The target is a GNAT family acetyltransferase from Gammaproteobacteria.

Target sequence: MTPDFTIREAILKDVPAIAVLGRATYKEHFSDIWHNIDSFLDADFTHDAIESCINSPSSHRYLLALKSDVLIGFAKLNINSELKDMGKLCIELQKIYVKKDNVGNNLGSVLLHKVMELALALGSKYVWLDVLKNNVQAQRFYQRHQFSIVDEIPYKTDKYELGMFVMVKMLEK

Starting nanobody (VHH), numbered sequentially along the chain: QVQLQESGGGLVQAGGSLRLSCAASGSVSDNNIMTWYRQAPGKQREWVATMNSYGDTLYASSVEGRFTLSRDNAKNTVYLQMNSLKPEDTAVYYCNLQQGDGQYWGQGTQVTVSS

This is the structural model for those sequences.
């Protein structure tokens, strides 16, 4: 009955594990929409990029899920991120990645609940994200957690012209 | 199994007001999200406003200050008060209810704002 994983915030020693998991997970889910996925990955999942975020906790947070000290998922937050032209400061859930092999898979829900707890503790009223329009499964996951679609923006890869939905959850006090 | 019934649309002069209702019936959860969208002919559907079950609201910038959401939980009904209406508010207005894994849509109600 006890969950066999833990959630904590990242520290600098976690940087290599975040980089490895982030690159592997992105390839598993999104290789079909890129000709050259590695050029994208080399921008976001370098050790330096992740270290910079961990060293700036007023602007960025990583929440990690670990099973027996092995990283199995993470969420990345941008703090004080503006939502559209509405002038409202909120927290962006920029990334939420879960290792594909991980069975018993309420891990995404557990991570998302921890994201919301952290956002409330930081005084935010809103969490927002964007999600590919063709990723219906992810959209259903967010809708199940009370995110609503509030906008649609363009998105392009080197292979496709896609669109994204912007989704928002109003946090409960 | 939820059914939504919109009402309150009609023809109104610019500067006027209308109040839309979205009544939900069936197995309505205490934890739901009710959202208004609108669609003008030949345009994409546009988000207008959202209310959670606690009464918190969020509005599109094009309507903020002019439109107000409220709800009557006893009647499972959400209201959209639309003031200072403009011709560009002309559209079919759709109510959406989201609970658990489900989304439910009403049939829409026409709002026409004449200049």
């Amino acid at each position: 009955m006890t969950p066999d994983f833990t959630i904590r915030e990242a520290i600098l020693k976690d940087v290599p594990a975040i980089a490895v998991l982030g690159r592997a997970t992105y390839k598993e889910h999104f290789s079909d929409i890129w000709h050259n996925i590695d050029s994208f990955l080399d921008a976001d999942f370098t050790h330096d990029a992740i270290e910079s975020c961990i060293n700036s906790p007023s602007s960025h947070r990583y929440l990690l899920a670990l099973k027996s000290d092995v990283l199995i998922g993470f969420a990345k937050l941008n703090i004080n991120s503006e939502l559209k032209d509405m002038g409202k400061l909120c927290i962006e859930l920029q990334k939420i990645y879960v290792k594909k092999d991980n069975v018993g898979n309420n891990l995404g829900s557990v991570l998302l609940h921890k994201v919301m707890e952290l956002a409330l503790a930081l005084g935010s009223k809103y969490v927002w994200l964007d999600v590919l329009k063709n990723n219906v499964q992810a959209q259903r996951f967010y809708q199940r957690h009370q995110f609503s679609i509030v906008d649609e923006i363009p998105y392009k890869t080197d292979k496709y012209e896609l669109g994204m939905f912007v989704m928002v959850k109003m946090l409960e006090k | 199994q939820v059914q939504l019934q919109e009402s309150g649309g009609g023809l109104v002069q610019a500067g006027g007001s209308l109040r839309l209702s979205c009544a939900a019936s069936g197995s309505v959860s205490d934890n739901n999200i009710m959202t208004w969208y609108r669609q003008a002919p030949g345009k994409q559907r546009e988000w207008v406003a959202t209310m959670n079950s606690y009464g918190d609201t969020l509005y599109a910038s094009s309507v903020e200050g002019r439109f107000t959401l409220s709800r009557d939980n006893a009647k499972n009904t959400v209201y959209l008060q639309m003031n200072s209406l403009k011709p560009e508010d002309t559209a079919v207005y759709y109510c959406n209810l989201q609970q658990g894994d489900g989304q439910y849509w009403g049939q829409g109600t026409q709002v026409t704002v004449s200049s």

All structures and effects on binding described here are computed, and none has been measured.

## Round 1: Y54→D

Binder Y54, in CDR2, rests against target E172. With aspartate in its place, the design ranks far worse than the starting baseline. No reliable binding mode emerges, plausibly because the new carboxylate repels that of E172.

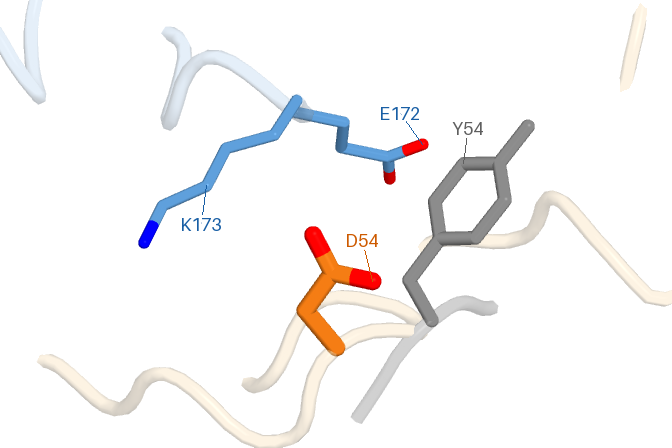
Y54→D near target E172 and K173, with the old side chain gray, the new one orange and target residues blue. These views use one predicted model apiece and draw its polar contacts as dashes; the text goes by what most predictions agree on, which may be fewer bonds.

## Round 2: I33→L

In CDR1, binder I33 lies against target Q146. The edit is predicted to be neutral and is not kept. Leucine touches Q146 and S148, and binder S61 gains a hydrogen bond to the target's D85 backbone. The similar aliphatic side chains appear interchangeable here.

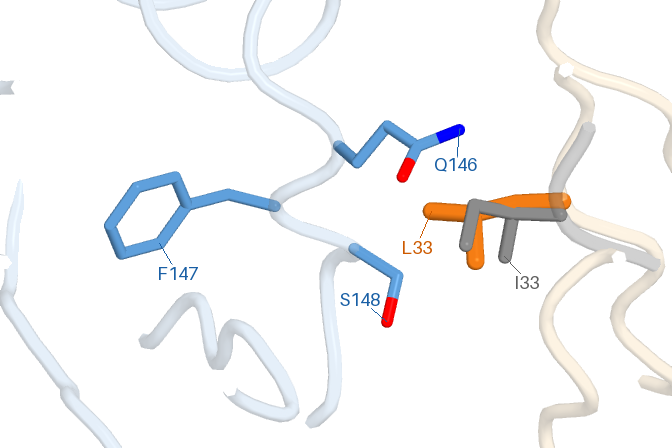
I33→L beside target Q146, F147 and S148.

## Round 3: Q98→G and G100→I

Both edits fall in CDR3. Binder Q98 contacts target Q143 and hydrogen-bonds to the backbone of Q143 and F147, while G100 grazes Q143 and R144. Predicted binding is much weaker, and the pose is uncertain. Lost contacts at 98 or a loop strained at 100 could each be responsible.

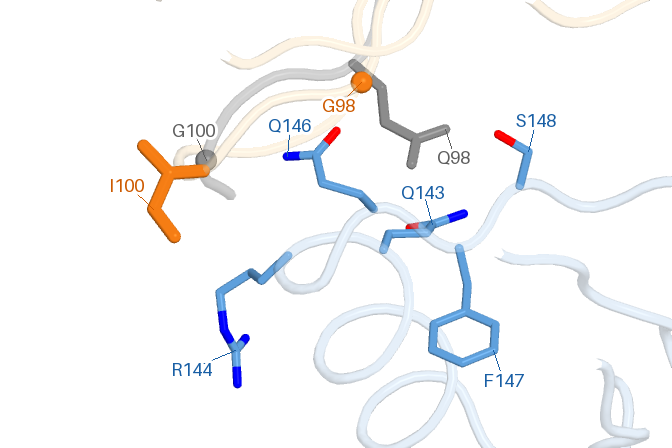
Q98→G and G100→I near target Q143, R144 and Q146 to S148.

## Round 4: Y54→S and Q98→L

These edits replace the binder tyrosine against target E172 and the glutamine bonded to the target's Q143 and F147 backbone. The design ranks better and becomes the baseline. Binder S54 and neighboring S53 both hydrogen-bond to E172, while L98 contacts Q143 without the old backbone bonds. Small hydroxyl groups suit a carboxylate, and leucine can cover the aliphatic part of a glutamine, but neither edit can be credited alone.

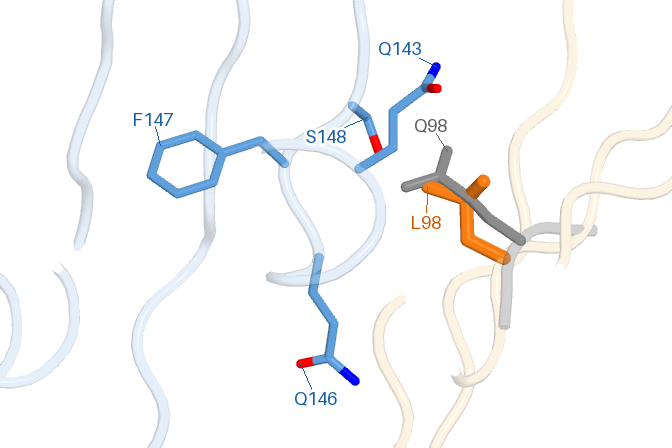
Q98→L among target Q143, Q146, F147 and S148.

## Round 5: G100→F and D101→N

Binder G100 lightly touches target R144, a helix residue with which binder D101 forms a salt bridge. The pair is predicted to be strongly deleterious, leaving no dependable pose. Asparagine removes the charge that complements R144, and phenylalanine may distort CDR3. Either could explain the loss.

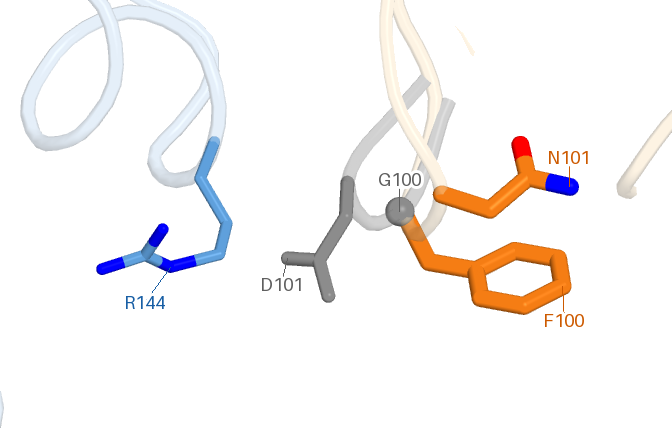
G100→F and D101→N near target R144, overlaid on the baseline pose.

## Round 6: G100→E

Here binder G100, at the fringe of target R144, changes alone. The modelled interaction gets much weaker, and the binder cannot be placed with confidence. A nearby arginine might seem to invite glutamate, but the loop probably needs glycine's backbone freedom.

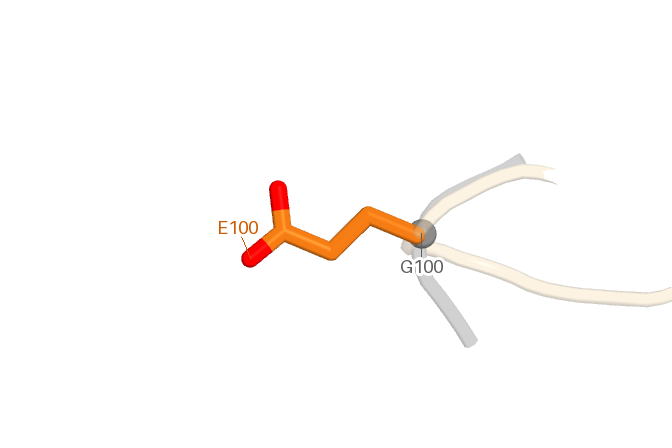
G100→E overlaid on the baseline pose, with no target residue close enough to be drawn.

## Round 7: L98→F

Binder L98 sits against target Q143 in the helix. Phenylalanine ranks far worse and yields no credible complex. Although it is also hydrophobic, its rigid ring may be too large for the space that leucine occupies.

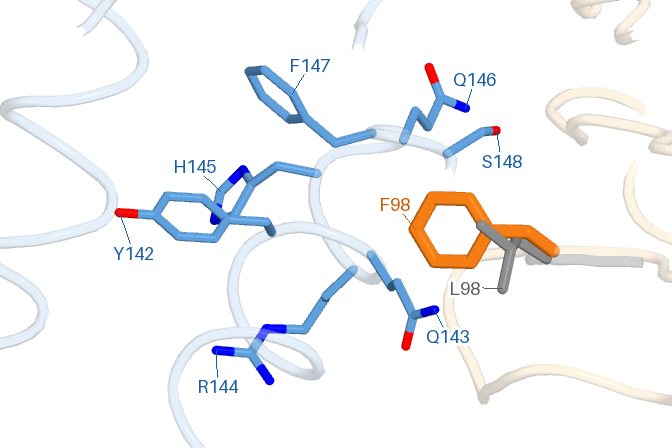
L98→F beside target Y142 to S148, overlaid on the baseline pose.

## Round 8: D56→A

Binder D56, in CDR2, makes only marginal contact with target M170 and L171. With alanine, predicted binding is much weaker and the pose is unresolved. Such slight contacts do not explain the result, though aspartate may help shape the CDR2 turn.

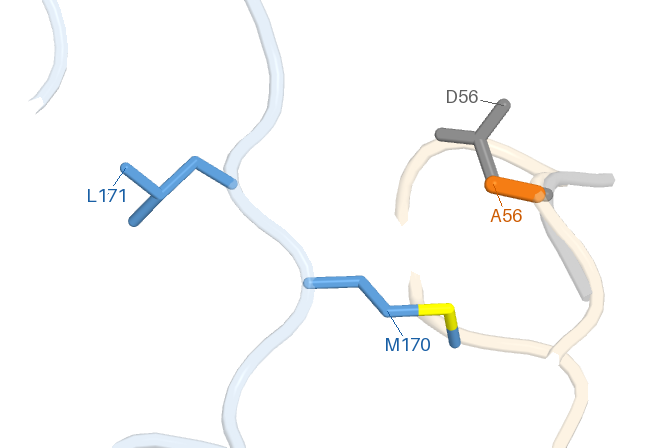
D56→A near target M170 and L171, overlaid on the baseline pose.

## Round 9: Y59→L and G100→E

Binder Y59, in CDR2, brushes target M86, and G100 brushes R144. The combination ranks far worse, with no trustworthy pose. Since G100→E does the same alone, the effect of Y59→L remains unknown.

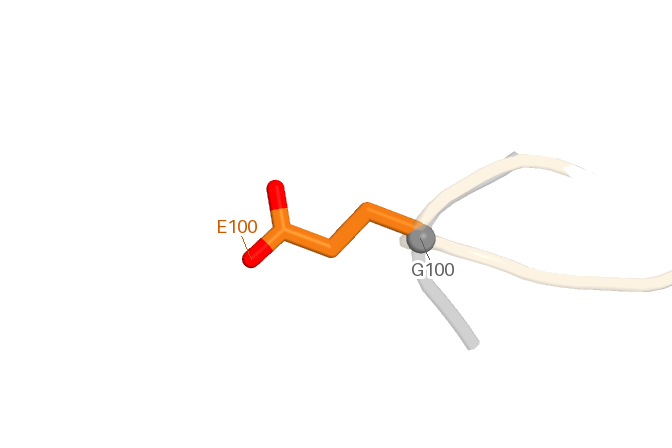
G100→E overlaid on the baseline pose, with no target residue in drawing range.

## Round 10: L58→M

In CDR2, binder L58 contacts target M86, K88, Y126, V168 and M170, a largely hydrophobic patch. The modelled interaction gets stronger, and the edit joins the baseline. Methionine keeps M86, V168 and M170 while giving up K88 and Y126. Its flexible, unbranched chain may fit the nonpolar center of the patch more closely.

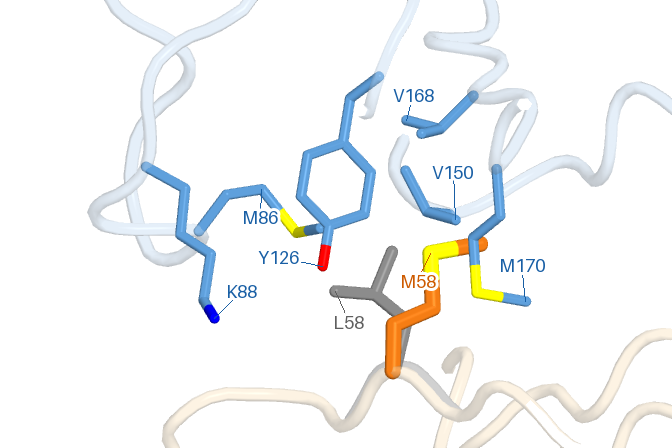
L58→M among target M86, K88, Y126, V150, V168 and M170.

## Round 11: I33→F and L98→V

Binder I33 and L98 lie against target Q146 and Q143, respectively. The variant ranks worse and is dropped. F33 spreads across Q146, F147 and S148, but V98 scarcely reaches Q143. Binder N52 loses a hydrogen bond to target E172, while binder S61 gains a backbone bond with target D85. Valine may be too short, or the ring may displace the binder; the pairing leaves this open.

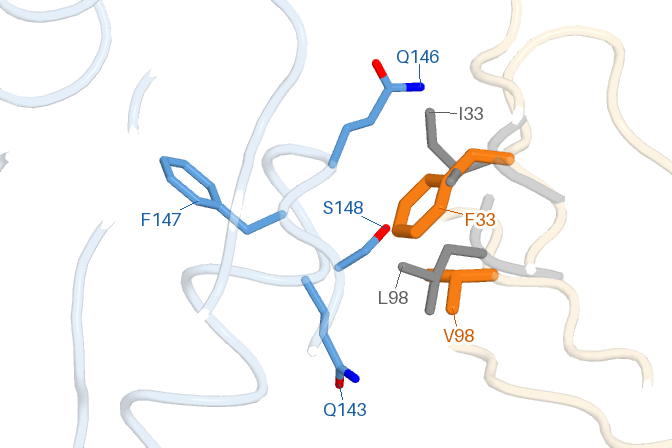
I33→F and L98→V near target Q143, Q146, F147 and S148.

## Round 12: G100→E

Binder G100, still just within reach of target R144, becomes glutamate on the baseline carrying M58. The edit is predicted to be strongly deleterious. The binder adopts a different pose, in which E100 only skims target M86, K125 and Y126. This supports the inference that the original arrangement depends on glycine.

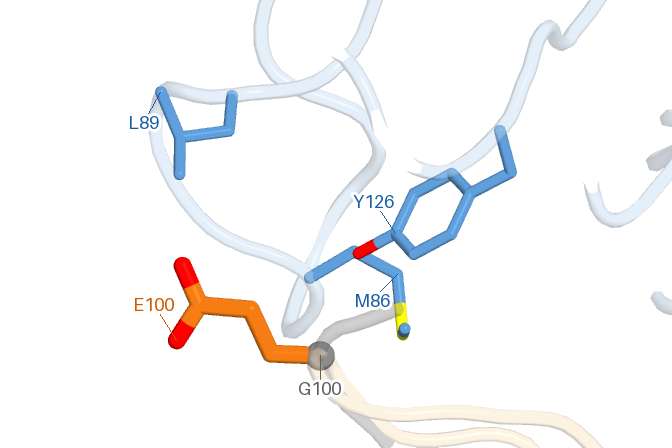
G100→E near target M86, L89 and Y126, with the old binder overlaid on the new pose.

## Round 13: N31→Y

Binder N31, in CDR1, hydrogen-bonds to target Q146. With tyrosine, predicted binding is weaker, so the baseline stands. Y31 also hydrogen-bonds to Q146 and adds packing against it, so the contacts do not account for the decline.

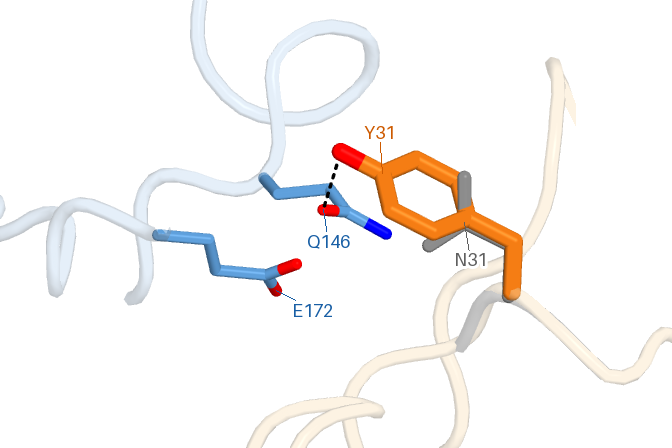
N31→Y with target Q146 and E172.

## Round 14: I33→T

Binder I33 presents a nonpolar side chain to the polar target loop residue Q146. Threonine is predicted to be beneficial and is carried forward. T33 hydrogen-bonds to Q146 through both backbone and side chain. Binder T35 gains a bond to target S148 and L98 now reaches Q146, although binder N31 and N52 lose their bonds to Q146 and E172, respectively. A smaller, polar residue probably matches this site better than leucine or isoleucine does.

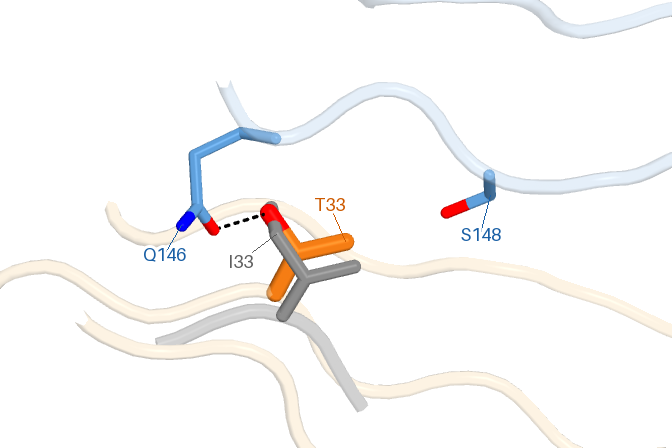
I33→T beside target Q146 and S148.

## Round 15: L98→R

Binder L98 now nestles against both target Q143 and Q146. Arginine ranks far worse, and no convincing pose is found. As with phenylalanine, size is a likely cause, perhaps compounded by positive charge near target R144.

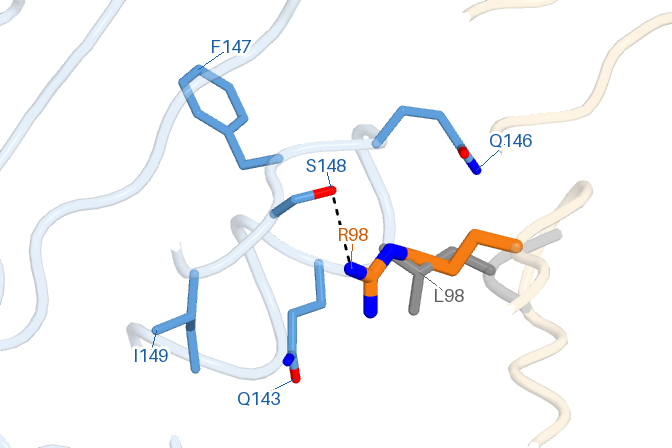
L98→R near target Q143 and Q146 to I149.

## Round 16: N52→L and Q103→Y

Binder N52, in CDR2, hydrogen-bonds to the target's M170 backbone and contacts M170 and E172. Binder Q103, in CDR3, hydrogen-bonds to target Q143. The modelled interaction gets much weaker. In an altered pose, L52 meets target S148, V150 and V168, while Y103 bonds to D151 and the E152 backbone and lies against E152. Losing the original polar anchors may let the binder slip, but the edits' separate effects are unknown.

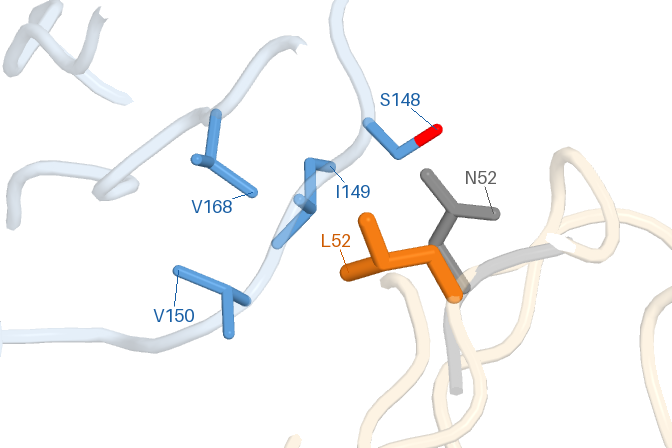
N52→L near target S148, I149, V150 and V168, with the old binder overlaid on the new pose.

## Round 17: S54→A

Binder S54 touches and hydrogen-bonds to target E172. Predicted binding is essentially unchanged with alanine, and the baseline keeps serine. A54 retains the contact without the bond, so the hydroxyl appears dispensable. Together with the aspartate result, this suggests that a small, uncharged residue is sufficient.

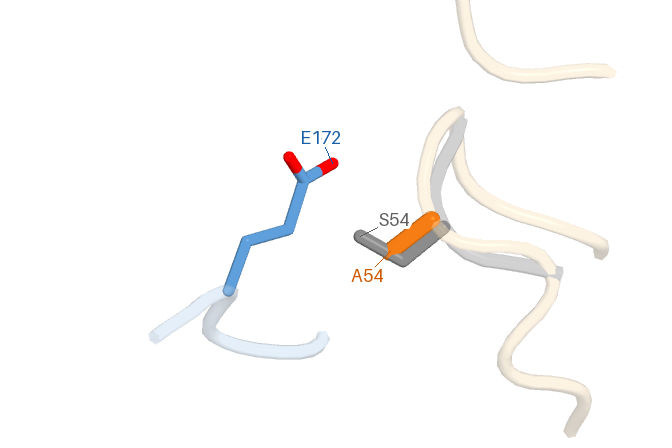
S54→A beside target E172.

## The final design and what the target favors

The best design is that of round 14, which carries I33→T, Y54→S, L58→M and Q98→L. It ranks far better than the start, and its interface is predicted with confidence.

Final sequence: QVQLQESGGGLVQAGGSLRLSCAASGSVSDNNTMTWYRQAPGKQREWVATMNSSGDTMYASSVEGRFTLSRDNAKNTVYLQMNSLKPEDTAVYYCNLLQGDGQYWGQGTQVTVSS

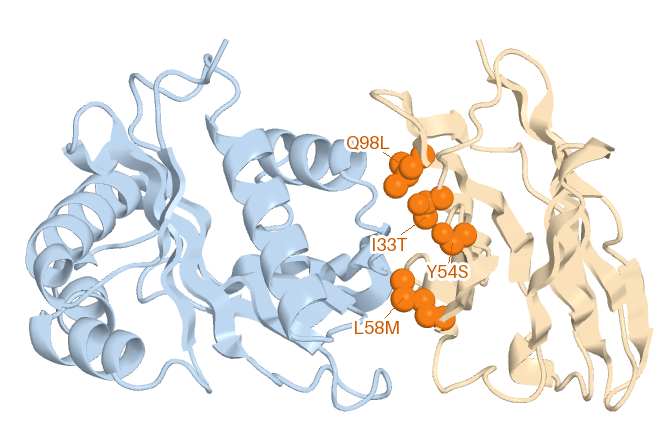
The final complex, with the target pale blue, the binder pale orange and side chains that differ from the start as orange spheres.

The predictions favor nonpolar side chains over the target's hydrophobic strand residues: binder W47 on V150, T50 on M170, and a flexible methionine at 58 across V168, M170 and the loop residue M86. Around this patch they favor polar partners. Binder T33 bonds to target Q146, T35 to S148, Y37 to the I149 backbone and N52 to the M170 backbone. Facing target E172, serine at 53 supplies a hydrogen bond, and either serine or alanine serves at 54. The roles of binder T35, Y37, W47, T50 and S53 rest on modelled contacts alone, since none is edited.

At the target's helix, the predictions favor a medium-sized leucine at binder position 98 against Q143 and Q146, with glycine retained at 100. Binder D101 pairs with R144 and Q103 with Q143, and both are best kept, although neither is changed in isolation.

The predictions disfavor an acid at 54, phenylalanine or arginine at 98, tyrosine at 31, and replacing G100 or D56, even though these last two make little contact with the target.